Target, a J domain-containing protein from an unclassified Mesorhizobium: MTFVDYYELLEISPRATPETIERIFRYFAKRYHPDNRETGDERRFSDLVEAHNTLKDPATRAQYDIHYREYLGHQRETAQEASDPRVVEKDMIVQDRVLSLLCMKRRQDVNNPGIGDEELERLSGCPREHLEFHLWYLKAKGFIGRTENGTFAITVQGIDRAYSERQESRPVATRLLESTAS

Starting minibinder: MARFDEAFSPEELREFLERLEEQDRLYDEALANGDPPEEIERIRQEMRSFFEKIMRRWDRYLREARERR

Folding the sequences together gives this model.
Amino acid sequence: MTFVDYYELLEISPRATPETIERIFRYFAKRYHPDNRETGDERRFSDLVEAHNTLKDPATRAQYDIHYREYLGHQRETAQEASDPRVVEKDMIVQDRVLSLLCMKRRQDVNNPGIGDEELERLSGCPREHLEFHLWYLKAKGFIGRTENGTFAITVQGIDRAYSERQESRPVATRLLESTAS
Amino acid sequence: MARFDEAFSPEELREFLERLEEQDRLYDEALANGDPPEEIERIRQEMRSFFEKIMRRWDRYLREARERR
């Protein structure tokens, strides 16, 4: 099944408010409605309705956004796990992903090792709300810390954790996610 | 703006961390001991249940904060 970018379809930001989503949907729905003799387009109208039905409800939008963030992560960095965001392994996968990203940043840029909250959200594919929990937890464990600029950077303890997790849990977690996603 | 550590008291945060660390320890021990898959899955379910409880309270806090704006 192909992932559909509803935000691109509606020509809005993924951060758009519910009010903006509703306003834009109404505009495009009128324009592409099959009854509109000049601009009607049944296929586009059906796609718009599908996007609106998903994005208008907070619960289904939150679920969609998990897949959306994973889709963006795939495009930037090759392949992670399966795209099932609701599986038991979700918090461990996100935390490993954050540590890996920060480890790479420190290796690439010793003088500026941090990544900001918004960039971590985009790169990890984790919704802001869940990411805030994971950042709190990783910081509380001493695996990451805030820099003077307010970004997050990995610590020596975090690097050690990232290396110890690579050999045992990733293949098993990926297999479990794949088997439950279908 | 809204940070996770703003939604809960310091005591609640300490309790969350203690519980999460205990769950991590139990999970790691079960793997190291070669415990049966059923026991591993039970530990995962408890971890998920507690995580979801935390996230539900966090989601409520975020929703209430947004309504104040």

The site is a largely helical surface of the target where F133, W136 and Y137 lie among charged residues, including D91, E129, E132 and K141. The starting binder meets it with F4 from helix 1, L13, L17 and L20 from helix 2, and F51, I54, M55 and W58 from helix 3, among others. All structures and changes in binding here are computational predictions, not measured results.

Each mutant is built on and compared with the reference, the best design up to that point. All mutations are in the binder.

## Mutant 1: R3H and L17E

This pair is expected to reduce affinity, and the mutant has no reliable pose. In the reference, binder R3 sits near the like-charged target R146, while binder L17 packs against target Y137, A140 and K141. Putting a carboxylate into that largely nonpolar contact probably costs more than any relief of repulsion gains.

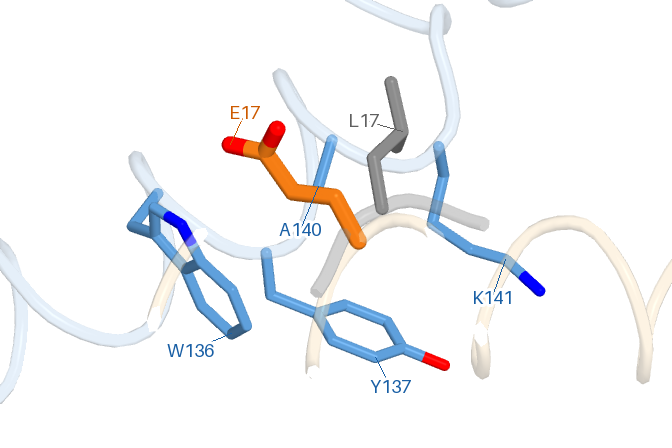
L17E beside target W136, Y137, A140 and K141, with the old side chain gray, the new one orange and the target's residues blue. Here and below, any dashes link polar atoms that lie close in one sampled model; a bond that most other predictions lack is treated as absent in the text.

## Mutant 2: W58Y and R63E

The modelled interface improves. In helix 3, W58 hydrogen-bonds to the backbone of target E129 and packs on E132. In a shifted pose, Y58 packs on both glutamates and hydrogen-bonds to E132, a good partner for a phenolic hydroxyl. Binder L20 also gains target W136. Position 63 makes no steady contact either way, so the tyrosine is the likelier contributor. Both mutations enter the reference.

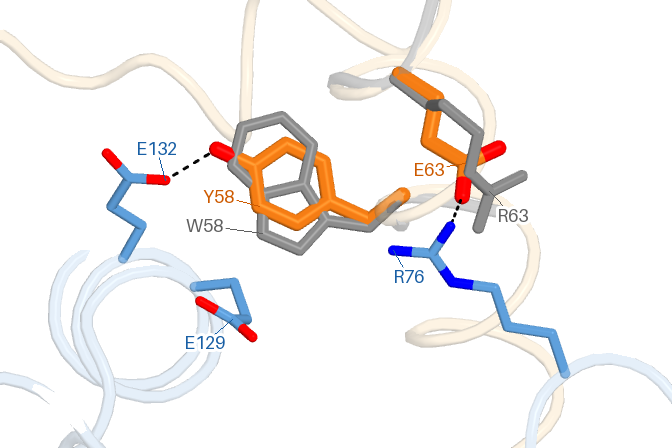
W58Y and R63E with target R76, E129 and E132, the old binder laid onto the new pose.

## Mutant 3: E21R and M47R

The mutant scores level with the reference. Binder E21 gives up its salt bridge to target K141, and R21 only grazes Y137 and K141. Binder R47 brushes target D91 and Y137, where methionine had no steady partner. The salt bridge seems dispensable, unless the shifted pose or the second mutation compensates. Neither change is kept.

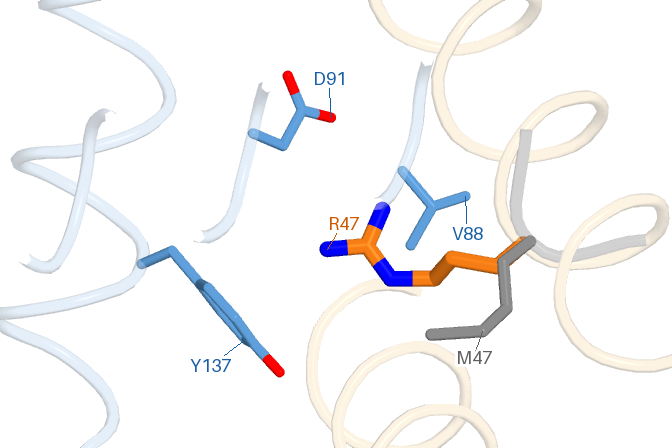
M47R with target V88, D91 and Y137.

## Mutant 4: L20E and R48I

The calculation strongly disfavors this mutant and finds no dependable pose. Binder L20 had rested on target F133, W136 and Y137, whereas binder R48 scarcely reached target V88. The likely cause is a charge placed against aromatic rings, where nothing replaces the water it must shed.

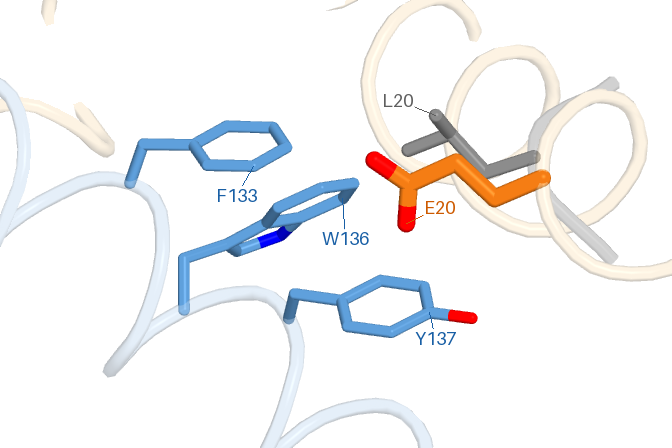
L20E with target F133, W136 and Y137, the mutant laid onto the reference pose.

## Mutant 5: M1H and E21P

Predicted affinity falls sharply. At the binder's tip, H1 loses methionine's faint contact with target E132. Binder P21 packs on target Y137 instead of pairing with K141, and as the pose shifts, binder L20 leaves target W136. Mutant 3 tolerated losing the salt bridge, so proline's disruption of helix 2 is the more plausible explanation.

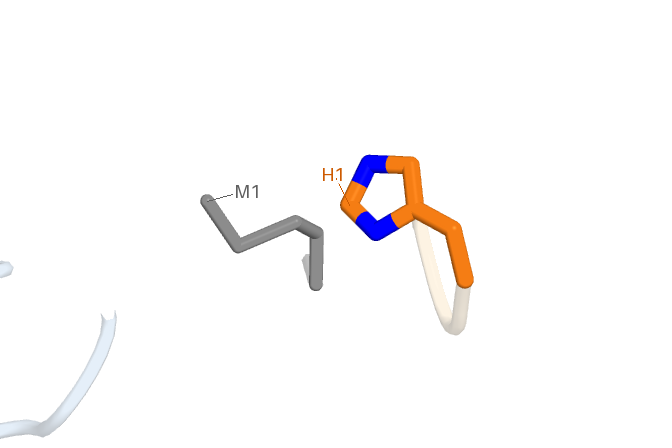
M1H, with the old binder laid onto the new pose and no target residue close enough to draw.

## Mutant 6: L20V and D59E

This mutant scores below the reference. The shorter binder V20 keeps target Y137 but loses F133 and W136 in a shifted pose. Binder E59 approaches the like-charged target E129, whereas aspartate had no steady contact. Lost packing and added repulsion may both contribute.

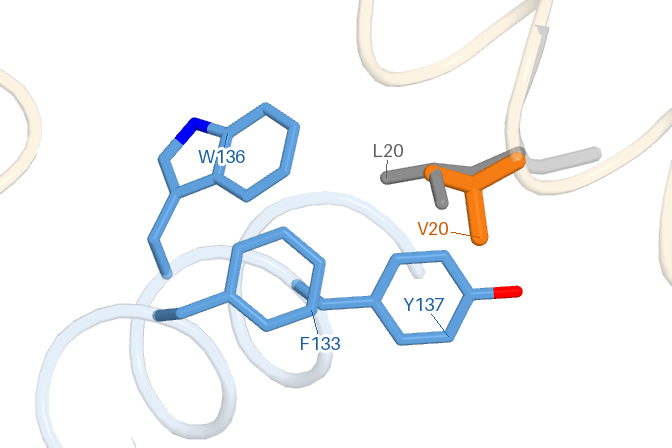
L20V with target F133, W136 and Y137.

## Mutant 7: F4M and E41N

The modelled interface deteriorates severely, leaving no trustworthy pose. Binder F4 had packed on target E132, F133 and W136, while binder E41 had no steady partner. This suggests that flexible methionine, although hydrophobic, is a poor substitute for a flat ring against the target's aromatics.

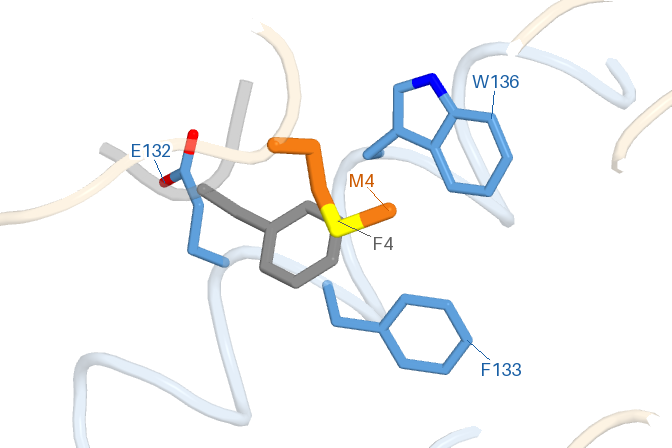
F4M with target E132, F133 and W136.

## Mutant 8: E41F and R56T

Predicted affinity is essentially unchanged. Neither helix 3 position had a steady contact. Now binder F41 packs on target Q75 and R76, and binder T56 grazes target T20. These contacts belong to a different pose, so they cannot be read as additions to the existing interface. The reference stands.

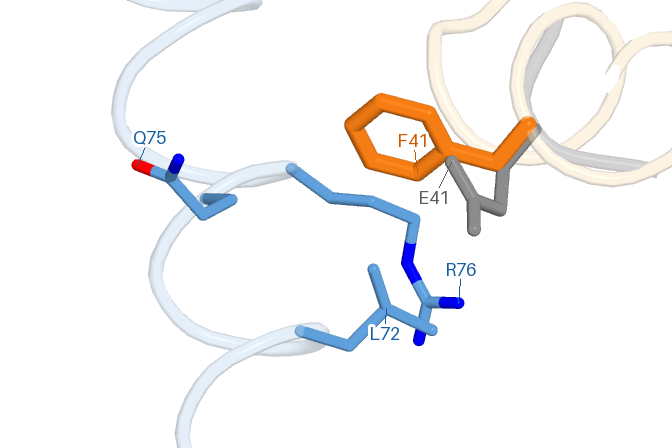
E41F with target L72, Q75 and R76, the old binder laid onto the new pose.

## Mutant 9: F4I and Y58T

The mutant scores far below the reference, and its placement is uncertain. Two binder rings disappear together: F4, which lay on target E132, F133 and W136, and Y58, which packed on target E129 and E132 and hydrogen-bonded to the latter. The smaller, branched replacements probably cannot cover the same surface, though their separate costs are unknown.

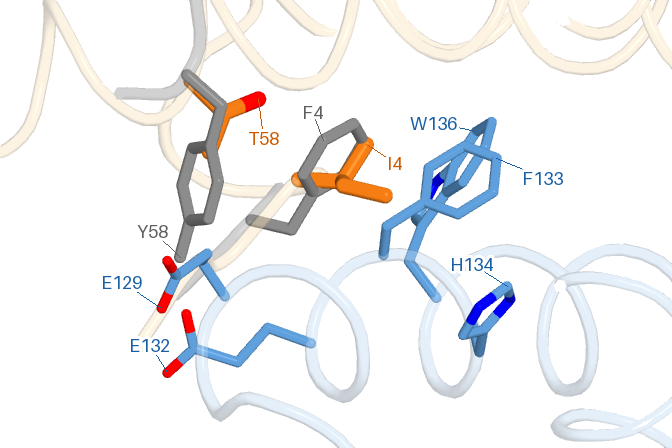
F4I and Y58T with target E129, E132, F133, H134 and W136, the mutant laid onto the reference pose.

## Mutant 10: F51Y and D59Y

These helix 3 tyrosines are expected to enhance affinity. Binder Y51 retains phenylalanine's packing on target D91, H130 and F133, adds V87, and hydrogen-bonds to H130. Binder Y59, replacing an unengaged aspartate, packs on target T20 and E129 and also hydrogen-bonds to H130. A ring with a hydroxyl seems to suit this mixed polar and nonpolar surface, even though the shifted pose brings binder R66 near the like-charged target R23. Both mutations are carried forward.

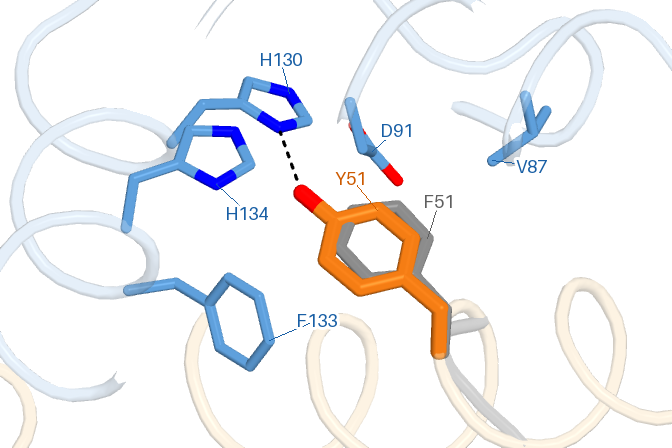
F51Y with target V87, D91, H130, F133 and H134, the old binder laid onto the new pose.

## Mutant 11: R48Q and R66K

The calculation has no real preference here. Binder R48 packs on target D84 and V87 in the current reference, but Q48 has no steady contact. Binder K66 escapes the proximity to target R23, while binder Y51 slips off target D91. These effects may be small or may cancel, and the mutations are dropped.

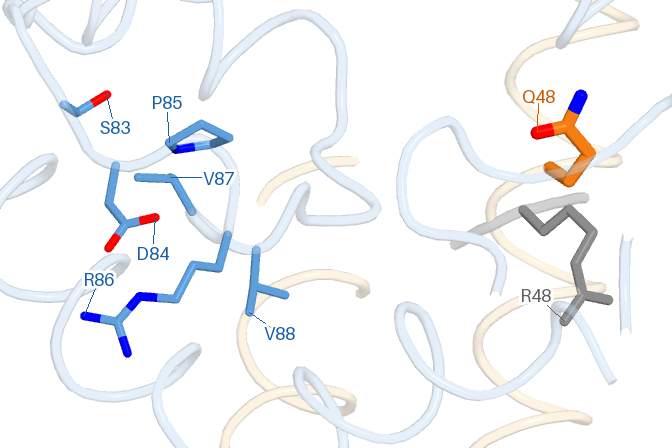
R48Q beside target residues S83 through V88.

## Mutant 12: L17P and R48I

A large reduction in affinity is expected. Binder L17 had packed on target W136, Y137 and A140, but P17 retains only W136, which binder L20 loses as the pose shifts. Binder I48 leaves target D84 and V87 and merely brushes L176. Since mutant 11 tolerated losing those contacts, suspicion falls on proline, which removes both side-chain bulk and a backbone hydrogen-bond donor from helix 2.

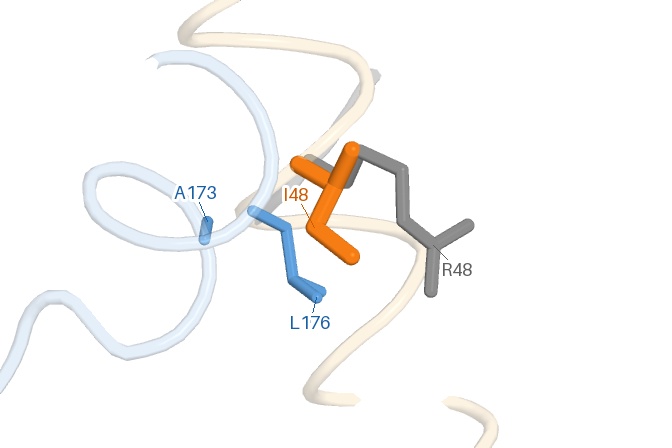
R48I with target A173 and L176, the old binder laid onto the new pose.

## Mutant 13: R48V and Y59W

The modelled interface is neither better nor worse overall, and the reference is retained. Neither new side chain holds a steady contact, so binder Y59's packing and its hydrogen bond to target H130 are gone. Binder Y51 also loses target D91, while binder R66 moves away from target R23. The contacts do not readily explain the level result, but they cast doubt on Y59 being essential.

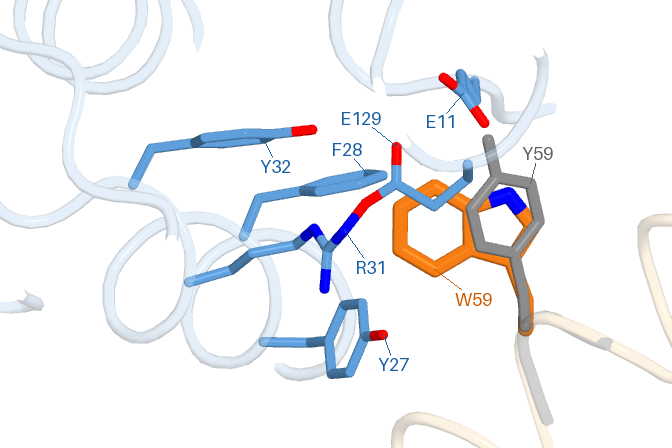
Y59W with target E11, Y27, F28, R31, Y32 and E129, the old binder laid onto the new pose.

## Mutant 14: R48N and R56E

This pair scores about the same as the reference and is set aside. Binder N48 trades packing on target D84 and V87 for a glancing contact with V88, and position 56 remains unengaged despite its charge reversal. The shifted pose separates binder R66 from target R23. In this background, R48 again appears replaceable.

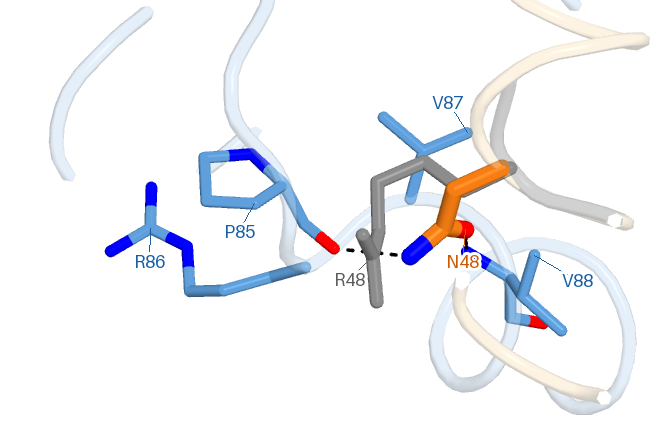
R48N with target P85, R86, V87 and V88, the old binder laid onto the new pose.

## Mutant 15: E52L and M55K

The calculation favors this mutant, which becomes the reference. Binder E52 hardly reached target V87, whereas L52 packs on T78, E81, V87 and V88. Binder M55 lay on target E129, H130 and F133; K55 keeps F133 and forms a salt bridge with D91. Leucine plausibly suits the valine patch, while lysine offers a hydrocarbon stem for the ring and a charge for the aspartate.

The pose shifts, giving binder R48 packing and a backbone hydrogen bond with target A82, and bringing binder Y51 onto target V88. Binder F4 loses target E132, and binder L17 loses target W136 and Y137. The gain cannot be assigned to either mutation alone.

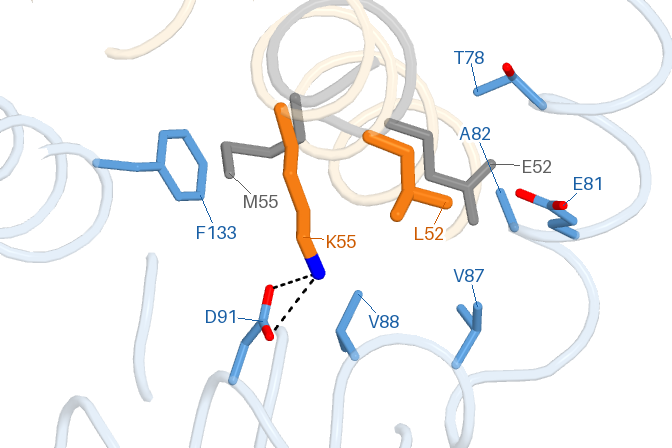
E52L and M55K with target T78, E81, A82, V87, V88, D91 and F133.

## The resulting design

Mutant 15 is the best overall, scoring far above the start with a confidently predicted interface. It carries F51Y, E52L, M55K, W58Y, D59Y and R63E.

Final sequence: MARFDEAFSPEELREFLERLEEQDRLYDEALANGDPPEEIERIRQEMRSFYLKIKRRYYRYLEEARERR

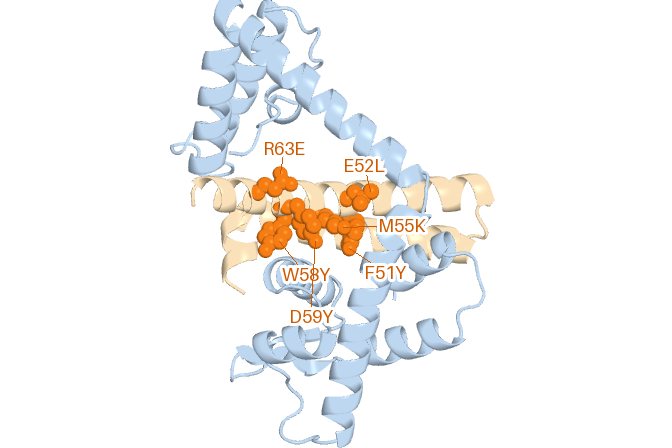
The final complex, with the target pale blue, the binder pale orange and the side chains that differ from the start as orange spheres.

## What the target wants

The predictions favor a nonpolar cover over target F133, W136 and A140, supplied by binder F4, L13, F16, L17, L20 and I54. They favor keeping a ring at position 4 and leucines at 17 and 20, although every replacement there came with a second mutation.

Along helix 3, they favor side chains that combine packing with polar chemistry. In the final model, binder Y51 lies against target V88, F133 and Y137 and hydrogen-bonds to D91 and Q95. Binder K55 also engages target D91, and binder Y58 packs on target F133 while bonding to the E129 backbone. Nonpolar binder L52 covers target V87 and V88. Salt bridges join binder D24 to target K141 and binder R66 to target E129. Binder positions 48, 56 and 59 appear more permissive, at least before the last shift in pose.

The calculations argue against acidic or smaller residues in the nonpolar cover and against proline in helix 2, and they suggest caution with added negative charge near target E129.